The starting design is an antibody Fv that sits against a mostly helical surface of an HTH luxR-type domain-containing protein from Pseudomonadota.

Target sequence: MEATVETAPAGGPVSPLVQLTPTQMKVLRGVHSGQLNKQIAYELGIAEATVKAHMTALMRKLNVRNRTQVAIAAQALQI

Starting design: VH: QVQLVQSGAEVKKPGASVKVSCKAFGYTFTDHVIHWVRQAPGQGLEWVGWINPKRGKTNYAQKFQGRVTMTRDTSISTAYMELSRLRSDDTAVYYCARGSINYAGFDIWGQGTMVTVSS VL: DIQMTQSPSSVSASVGDRVTIACRASESVIDVLNWYQQRPGKAPQLLIYAADNLQSGVPSRFSGSGSGTDFTLTINSLQPEDFATYYCQQNFDPPSTFGGGTKLEIK

The predicted pose of the binder on its target:
Amino acid sequence: MEATVETAPAGGPVSPLVQLTPTQMKVLRGVHSGQLNKQIAYELGIAEATVKAHMTALMRKLNVRNRTQVAIAAQALQI
Amino acid sequence: QVQLVQSGAEVKKPGASVKVSCKAFGYTFTDHVIHWVRQAPGQGLEWVGWINPKRGKTNYAQKFQGRVTMTRDTSISTAYMELSRLRSDDTAVYYCARGSINYAGFDIWGQGTMVTVSS
Amino acid sequence: DIQMTQSPSSVSASVGDRVTIACRASESVIDVLNWYQQRPGKAPQLLIYAADNLQSGVPSRFSGSGSGTDFTLTINSLQPEDFATYYCQQNFDPPSTFGGGTKLEIK
């Protein structure tokens, strides 16, 4: 099945960005900008462990295995 | 001793505002986010929002957006929560709580401030 | 918003019993799940953070388990001072949300 990357209605997404929460988008942008988890945590007002938890969720939704691949995905998605 | 001490109970009429204070002792006030949580009589816990005391950044639950303002005075290690346009269903105990630096738990709580809104 | 469903809403048990309390999140919170004890007339106190980490000063009869959406608080060998209401909390994504509470009554 061809992947759909457009904004989809609720309940039927094929684009990984449509599945990200607003917090996860902010974390993804921080990773793309080269920020450390501690810096992202500071900017978002959350604990560093919470940023790590969002990284885990991000990696699952983007189907990638590490932070480097997250950054590459962010670049490819032009965020 | 690490603790958070809150201002005393308040009785307000509908339409008024209330400002609750939360003074921190025994730790570096600007290192921890301060959360506000309320509990209506006989009910569960409801998160209101947080303030990061270092620069004063805030995040409010959508339900309170436009009615709540959180501030702090770092010179006296005190956080404040002001709730405006009070209605009877704002009657609750309001707690401040300290967020852990490394984890998301609220590890120190104030004693609570009862706010009663009645005609 | 992430809804937290807690069960049971109340439980009656005897000193020495083992009690389990369940908490379910409407979507994954990974491990950013906390447990609190609230005694009558008192502020909540943190028991467990990050699903299974015991807060300093909390007796070892308390333990937490789970990840993702399903979490459990266990109290082994229930003591009289454990009479309280227990709340789970996700602080993974704002707004932070709490379960409805479980009132533990000692027979």
């Amino acid at each position: 099945m061809e992947a759909t990357v457009e904004t989809a209605p609720a309940g039927g997404p094929v684009s990984p960005l449509v599945q990200l929460t607003p917090t996860q988008m902010k974390v993804l942008r921080g990773v793309h900008s080269g920020q450390l988890n501690k810096q992202i945590a500071y900017e978002l007002g959350i604990a560093e462990a919470t940023v790590k938890a969002h990284m885990t969720a991000l990696m699952r939704k983007l189907n990638v295995r590490n932070r480097t691949q997250v950054a590459i995905a962010a670049q490819a998605l032009q965020i | 001793q690490v603790q958070l001490v809150q201002s005393g109970a308040e009785v307000k009429k509908p339409g008024a505002s209330v400002k609750v204070s939360c003074k921190a002792f025994g730790y570096t006030f600007t290192d921890h986010v301060i959360h506000w949580v309320r509990q209506a009589p006989g009910q569960g816990l409801e998160w209101v929002g947080w303030i990061n005391p270092k620069r004063g950044k805030t995040n409010y639950a959508q339900k309170f957006q436009g009615r709540v303002t959180m501030t702090r005075d770092t010179s006296i290690s005190t956080a404040y929560m002001e709730l405006s346009r009070l209605r009877s269903d704002d009657t609750a105990v309001y707690y401040c709580a300290r967020g852990s630096i490394n984890y998301a738990g609220f590890d120190i709580w104030g004693q609570g401030t009862m706010v009663t809104v009645s005609s | 918003d992430i809804q937290m469903t807690q069960s049971p809403s109340s439980v009656s048990a005897s000193v020495g019993d083992r009690v389990t309390i369940a908490c379910r999140a409407s979507e994954s919170v990974i491990d950013v799940l906390n447990w609190y004890q609230q005694r009558p007339g008192k502020a909540p106190q943190l028991l467990i953070y990050a699903a299974d980490n015991l807060q300093s000063g909390v007796p070892s009869r308390f333990s937490g388990s789970g990840s993702g959406t399903d979490f459990t608080l266990t109290i082994n060998s229930l003591q009289p001072e454990d009479f309280a209401t227990y709340y789970c909390q996700q602080n993974f994504d704002p707004p932070s949300t709490f379960g409805g509470g479980t009132k533990l009554e000692i027979k």

All structures and binding outcomes here come from calculation, and none has been measured. H: and L: mark the binder's heavy and light chains, and unprefixed residues belong to the target. Numbering runs sequentially along each chain and follows no antibody scheme.

The heavy chain covers the end of a target helix and the loop after it. H:Val33 rests on Gly45, H:Trp50 on Leu44 and Gly45, and H:Lys54 on Tyr42, while H:Lys57 hydrogen-bonds to the Glu43 backbone. In CDR-H3, H:Asn102 makes a backbone-to-backbone hydrogen bond with Ala49 in the next helix, and H:Tyr103 lies against the same residue. Further along that helix, L:Ile30 contacts Ala53 and L:Phe92 covers Ala53 and His54. L:Asp93 touches His54 and hydrogen-bonds to Thr23.

## Mutant 1: H:I101F

H:Ile101 in CDR-H3 only grazes Ala47 and Glu48. With phenylalanine there, the Fv is predicted to bind more weakly. No reliable pose emerges, so the contacts cannot explain the loss.

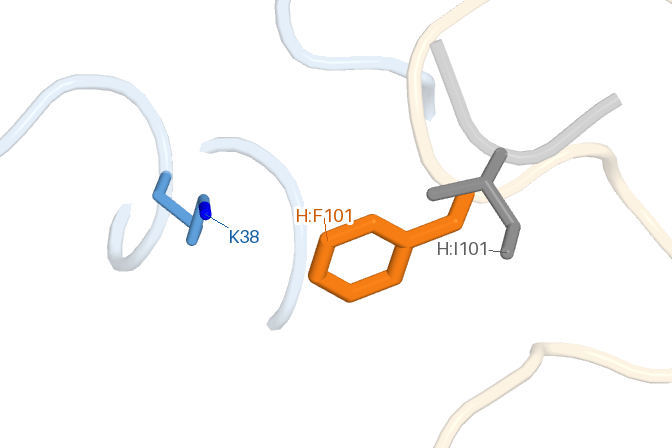
H:I101F is shown near Lys38, with the old side chain gray, the new one orange and the target's residues blue. In every panel, a dashed line is a polar contact in that particular model; the discussion ignores those that don't recur across predictions.

## Mutant 2: H:R55F and L:D31M

Two charged residues become hydrophobic: H:Arg55 in CDR-H2, which brushes Tyr42, and L:Asp31 in CDR-L1, which brushes Ala53. The calculation strongly disfavors the pair and cannot place the binder with confidence. These peripheral sites may prefer polar groups, but either substitution could be responsible.

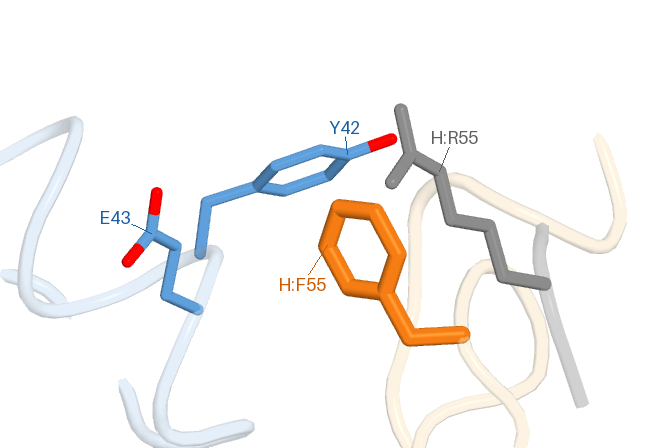
H:R55F is shown with the target's Tyr42 and Glu43.

## Mutant 3: H:V33L

H:Val33 in CDR-H1 sits against Gly45 in the target loop. Lengthening it to leucine is predicted to be harmless, with no real gain. Leucine makes the same Gly45 contact, which suggests that the extra carbon fits but finds nothing new. Valine stays.

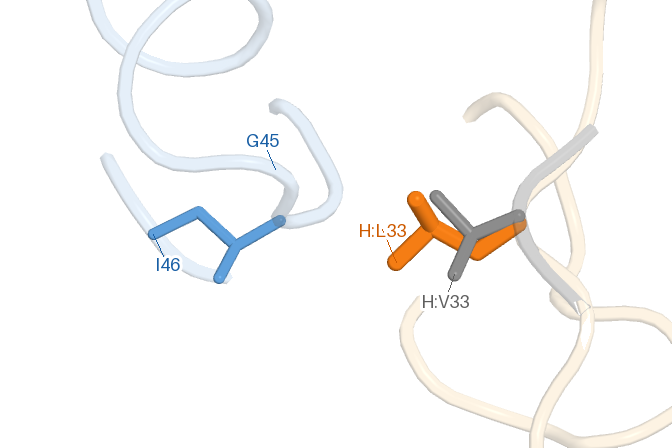
H:V33L is shown beside the target's Gly45 and Ile46.

## Mutant 4: L:D93N

L:Asp93 in CDR-L3 hydrogen-bonds to Thr23 and leans on His54. Asparagine, nearly the same shape but neutral, is predicted to be very harmful. The pose becomes uncertain. Since size hardly changes, the likely cause is loss of the carboxylate, a stronger hydrogen-bond acceptor than an amide.

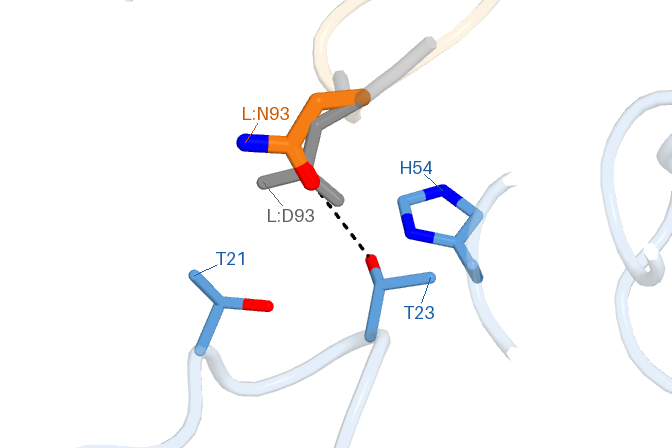
L:D93N is shown with the target's Thr21, Thr23 and His54.

## Mutant 5: L:D31S and L:F92M

L:Asp31 has only marginal contact with Ala53, whereas L:Phe92 lies across Ala53 and His54 and bonds to His54 through its backbone. The double mutant is predicted to bind much more weakly, and it has no dependable pose. Trading a flat ring for flexible methionine plausibly loosens the packing, though the serine may contribute too.

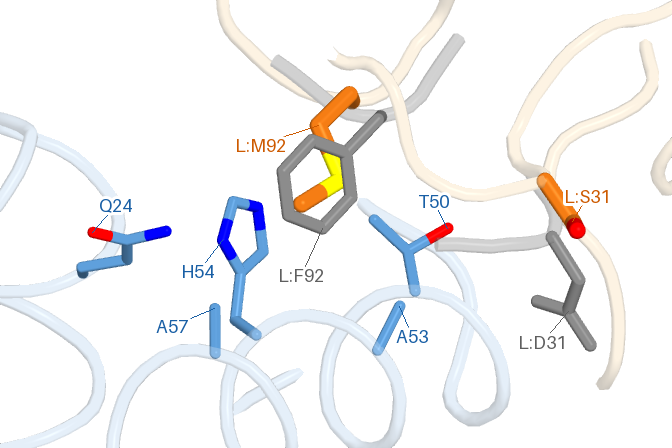
L:F92M and L:D31S are shown with the target's Gln24, Thr50, Ala53, His54 and Ala57.

## Mutant 6: H:V33G

This substitution removes the side chain that H:Val33 presents to Gly45. It is strongly disfavored, and the model settles on no clear arrangement. Gly45 has no side chain to offer, so the binder probably has to fill the space, as valine and leucine both do. Glycine may also make CDR-H1 too flexible.

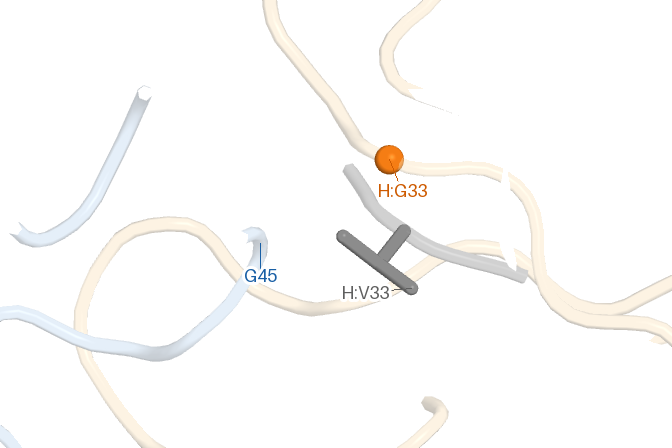
H:V33G is shown opposite the target's Gly45.

## Mutant 7: H:S100Y

H:Ser100, a small CDR-H3 residue, just reaches Ala47. Tyrosine is predicted to be very harmful here and leaves the binding geometry unresolved. One possibility is that the loop cannot house a large ring without changing shape.

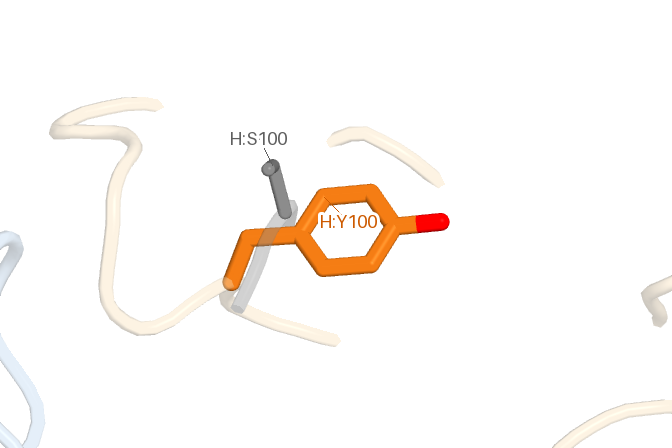
H:S100Y is shown with no target residue close enough to be drawn.

## Mutant 8: H:K54R and L:I30L

Both substitutions are conservative, one where H:Lys54 meets Tyr42 and the other where L:Ile30 meets Ala53. Predicted binding is much weaker, with no trustworthy pose to inspect. Charge and hydrophobicity are preserved, so side-chain shape may matter at one or both sites.

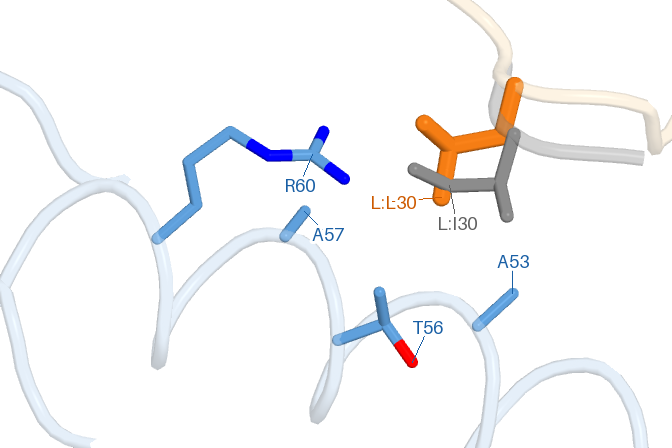
L:I30L is shown with the target's Ala53, Thr56, Ala57 and Arg60.

## Mutant 9: L:D93E

L:Asp93, the partner of Thr23 and His54, keeps its charge and gains a methylene. The mutant is predicted to bind more tightly and replaces the start as the best design so far.

L:Glu93 gives up the His54 contact, but it lies against Thr21 and hydrogen-bonds to Thr21, Thr23 and the Thr23 backbone. Elsewhere, H:Arg55 settles against Tyr42. The longer reach probably lets the carboxylate engage the start of this helix, where threonine hydroxyls and exposed backbone NH groups suit a negative acceptor.

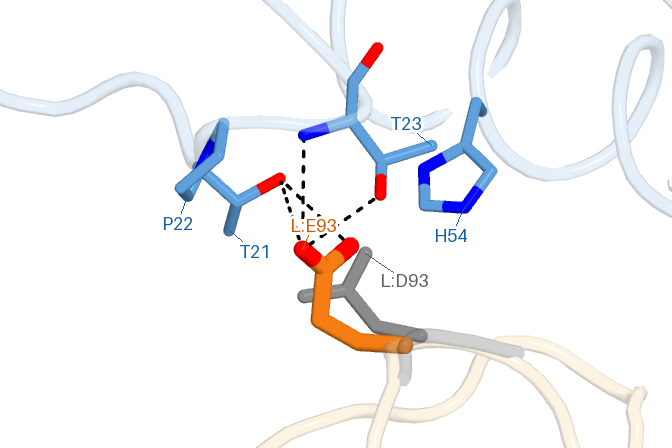
L:D93E is shown with the target's Thr21, Pro22, Thr23 and His54.

## Mutant 10: H:I101Y

With L:Glu93 carried forward, tyrosine replaces H:Ile101, which still only skims Ala47 and Glu48. The calculation disfavors it. The tyrosine makes glancing contact with those residues and Lys38, so it seems to add bulk without finding a seat.

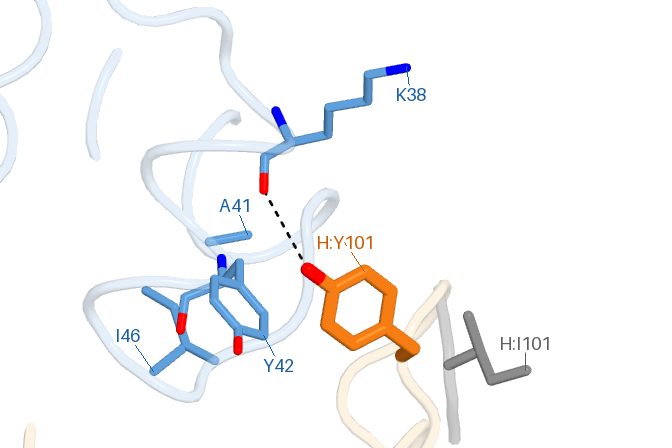
H:I101Y is shown with the target's Lys38, Ala41, Tyr42 and Ile46.

## Mutant 11: H:W50S and H:S100W

H:Trp50 in CDR-H2 loses the ring that covers Leu44 and Gly45, while H:Ser100, lightly touching Ala47, acquires one. The exchange is predicted to be very harmful, and no convincing complex forms in the model. Lost packing and a crowded CDR-H3 are both plausible causes, the latter in line with H:S100Y.

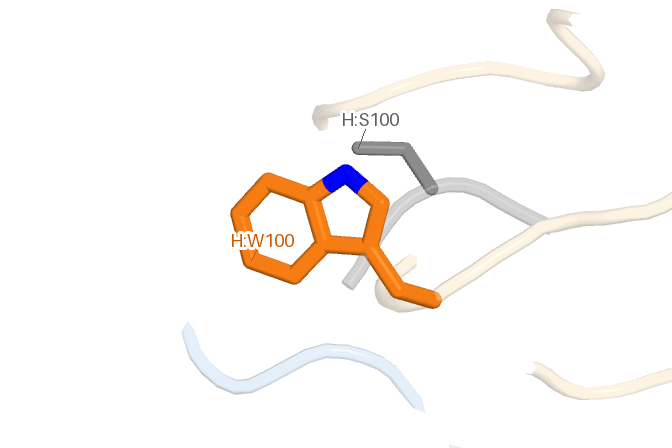
H:S100W is shown with the mutant laid onto the earlier design's pose and no target residue near enough to draw.

## Mutant 12: H:I101Y and H:A104P

Both sites are in CDR-H3 and make only faint contact, H:Ile101 with Ala47 and Glu48, and H:Ala104 with Ala47 and Thr50. The calculation strongly favors the combination, which becomes the best design so far.

H:Tyr101 now nestles against Ala41, Tyr42 and Gly45, and its backbone hydrogen-bonds to that of Glu48. H:Pro104 itself merely grazes Ala47, Ala49 and Thr50. H:Asn52 gains packing and a hydrogen bond with Tyr42, and L:Glu93 closes in on Thr23. In exchange, H:Arg55 loses a hydrogen bond to Tyr42, and H:Tyr103 no longer rests on Ala49.

Proline is the only difference from mutant 10, where the same tyrosine is disfavored. It probably restricts the loop to a shape that seats the ring. Its effect without the tyrosine is untested.

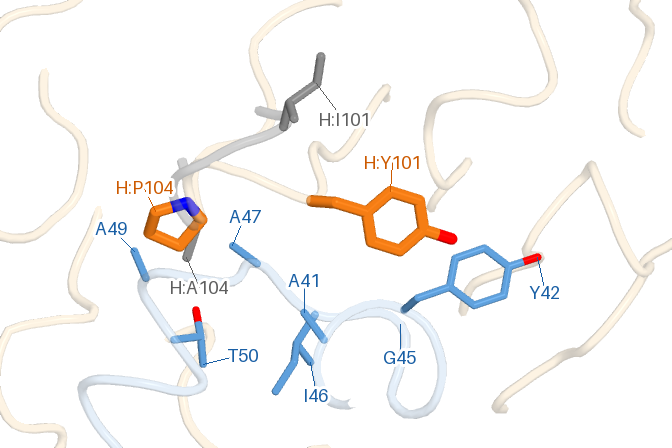
H:I101Y and H:A104P are shown with target residues including Ala41, Tyr42, Gly45, Ala47, Ala49 and Thr50.

## Mutant 13: L:I30T and L:D31N

In CDR-L1, L:Ile30 rests on Ala53 and L:Asp31 hardly reaches it. The pair of substitutions is predicted to be harmful. L:Thr30 keeps the Ala53 contact, L:Asn31 has no consistent partner, and the backbone bond between H:Asn102 and Ala49 disappears. A loss on the other chain suggests a small shift of the whole Fv, which cannot be assigned to either substitution alone.

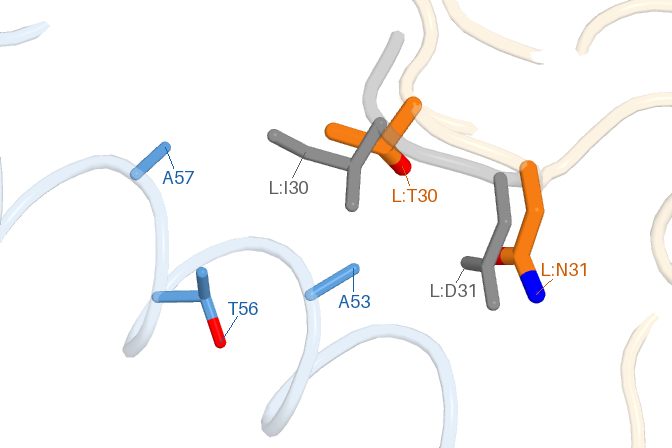
L:I30T and L:D31N are shown with the target's Ala53, Thr56 and Ala57.

## Mutant 14: H:N52I and H:N102E

H:Asn52 in CDR-H2 touches and hydrogen-bonds to Tyr42, while H:Asn102 pairs its backbone with that of Ala49. This mutant is predicted to bind more tightly, and both substitutions join the best design so far.

H:Ile52 lies against Gly45, H:Glu102 preserves the Ala49 bond, and H:Arg55 now hydrogen-bonds to the backbones of Tyr42 and Glu43. Carbonyls at the end of a helix are good partners for arginine, so these bonds and the added cover over Gly45 may explain the gain. The share due to each substitution is unknown.

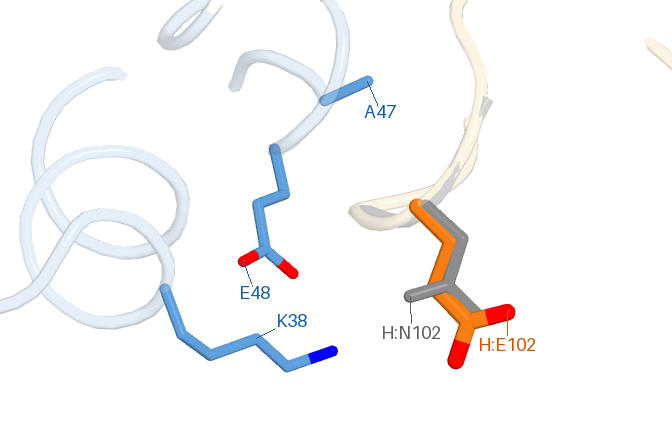
H:N102E is shown with the target's Lys38, Ala47 and Glu48.

## Mutant 15: H:I52R and L:E93Q

Arginine replaces H:Ile52 over Gly45, and a neutral amide replaces the L:Glu93 carboxylate at Thr21 and Thr23. The result is strongly disfavored by the calculation.

H:Arg52 contacts Tyr42 and bonds to the Tyr42 and Glu43 backbones, but H:Arg55 loses those same bonds. L:Gln93 holds Thr21 and lets go of Thr23. It appears that one arginine simply displaces the other while the light chain loses part of its anchor.

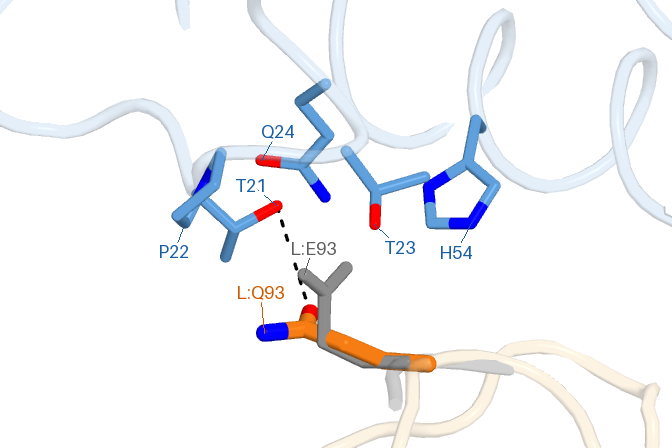
L:E93Q is shown with the target's Thr21, Pro22, Thr23, Gln24 and His54.

## Mutant 16: L:V32H and L:F92R

L:Val32 in CDR-L1 sits against Thr50, and L:Phe92 covers Ala53 and His54 on the same helix. Making both polar is predicted to weaken binding greatly, and the binder can no longer be placed reliably. This helix face probably prefers nonpolar partners, although the two effects are not separated.

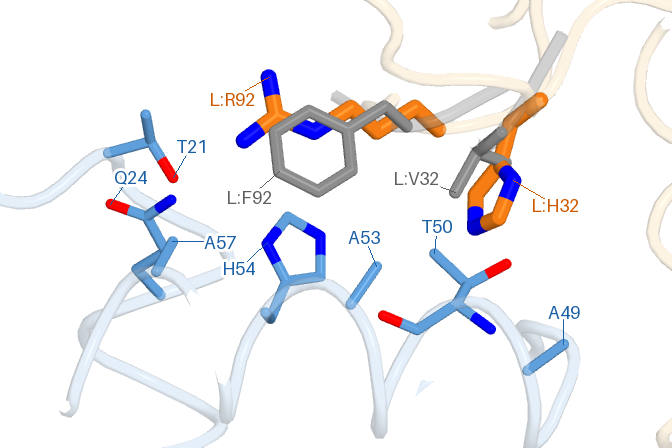
L:F92R and L:V32H are shown with target residues including Thr50, Ala53 and His54.

## Mutant 17: H:P104R

H:Pro104 has only light contact with Ala47, Ala49 and Thr50. Arginine in its place is predicted to be very harmful. It finds no stable target partner, and the bonds from H:Arg55 to Tyr42 and Glu43 and from H:Glu102 to Ala49 are lost. Such widespread effects support the idea that proline shapes CDR-H3, though arginine's bulk and charge could also interfere.

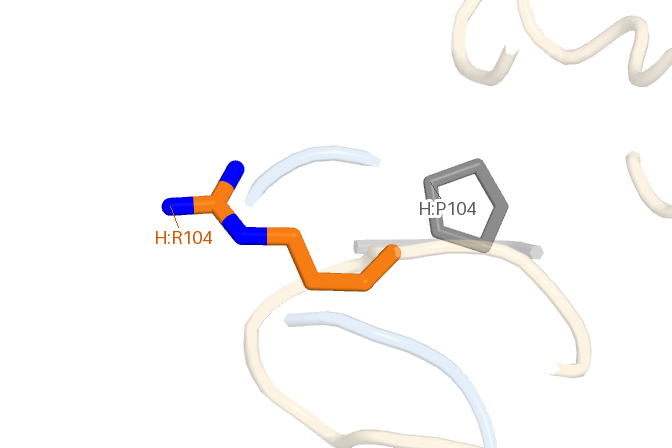
H:P104R is shown with the old binder laid onto the new pose and no target residue near enough to draw.

## Mutant 18: H:R55H and L:E93N

H:Arg55 bonds to the Tyr42 and Glu43 backbones, and L:Glu93 to Thr21 and Thr23. With both shortened, the Fv is predicted to bind much more weakly. H:His55 only brushes Tyr42, and L:Asn93 keeps Thr21 but loses Thr23. Each replacement probably lacks the reach and charge its site calls for.

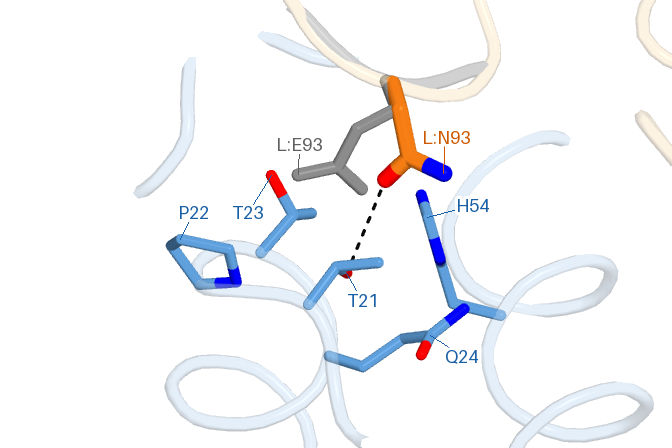
L:E93N is shown with the target's Thr21, Pro22, Thr23, Gln24 and His54.

## The final design and what the target wants

Mutant 14 is the best overall, and the calculation strongly favors it over the start. It carries H:N52I, H:I101Y, H:N102E, H:A104P and L:D93E.

Final design: VH: QVQLVQSGAEVKKPGASVKVSCKAFGYTFTDHVIHWVRQAPGQGLEWVGWIIPKRGKTNYAQKFQGRVTMTRDTSISTAYMELSRLRSDDTAVYYCARGSYEYPGFDIWGQGTMVTVSS VL: DIQMTQSPSSVSASVGDRVTIACRASESVIDVLNWYQQRPGKAPQLLIYAADNLQSGVPSRFSGSGSGTDFTLTINSLQPEDFATYYCQQNFEPPSTFGGGTKLEIK

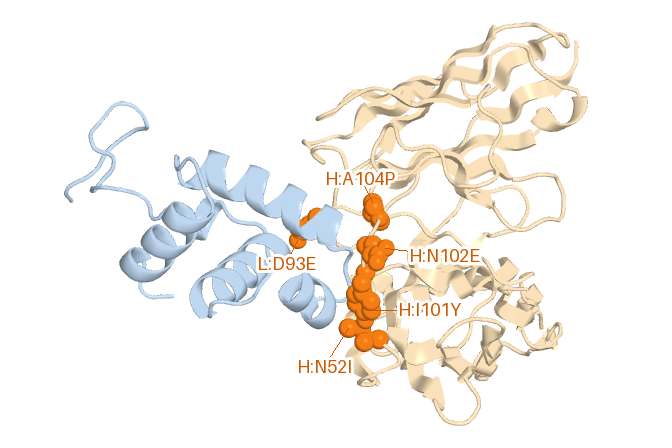
The whole final complex is shown with the target pale blue, the binder pale orange and the side chains that differ from the start as orange spheres.

The predictions favor close, largely nonpolar cover around Gly45, supplied by H:Val33 (leucine is tolerated), H:Trp50, H:Ile52 and H:Tyr101. The tyrosine is favored only together with H:Pro104, in a CDR-H3 that pairs its backbone with Glu48 and Ala49. Along the helix bearing Thr50, Ala53 and His54, the preferred design keeps hydrophobic L:Ile30, L:Val32 and L:Phe92, although that evidence comes from double mutants.

At the helix ends, the predictions favor long, charged side chains: L:Glu93 accepting hydrogen bonds from Thr21 and Thr23 and, less directly tested, H:Arg55 donating them to the Tyr42 and Glu43 backbones, with H:Lys57 also bonding to the Glu43 backbone. They argue against a neutral amide in place of L:Glu93, glycine for H:Val33, large aromatics for H:Ser100 and arginine for H:Pro104.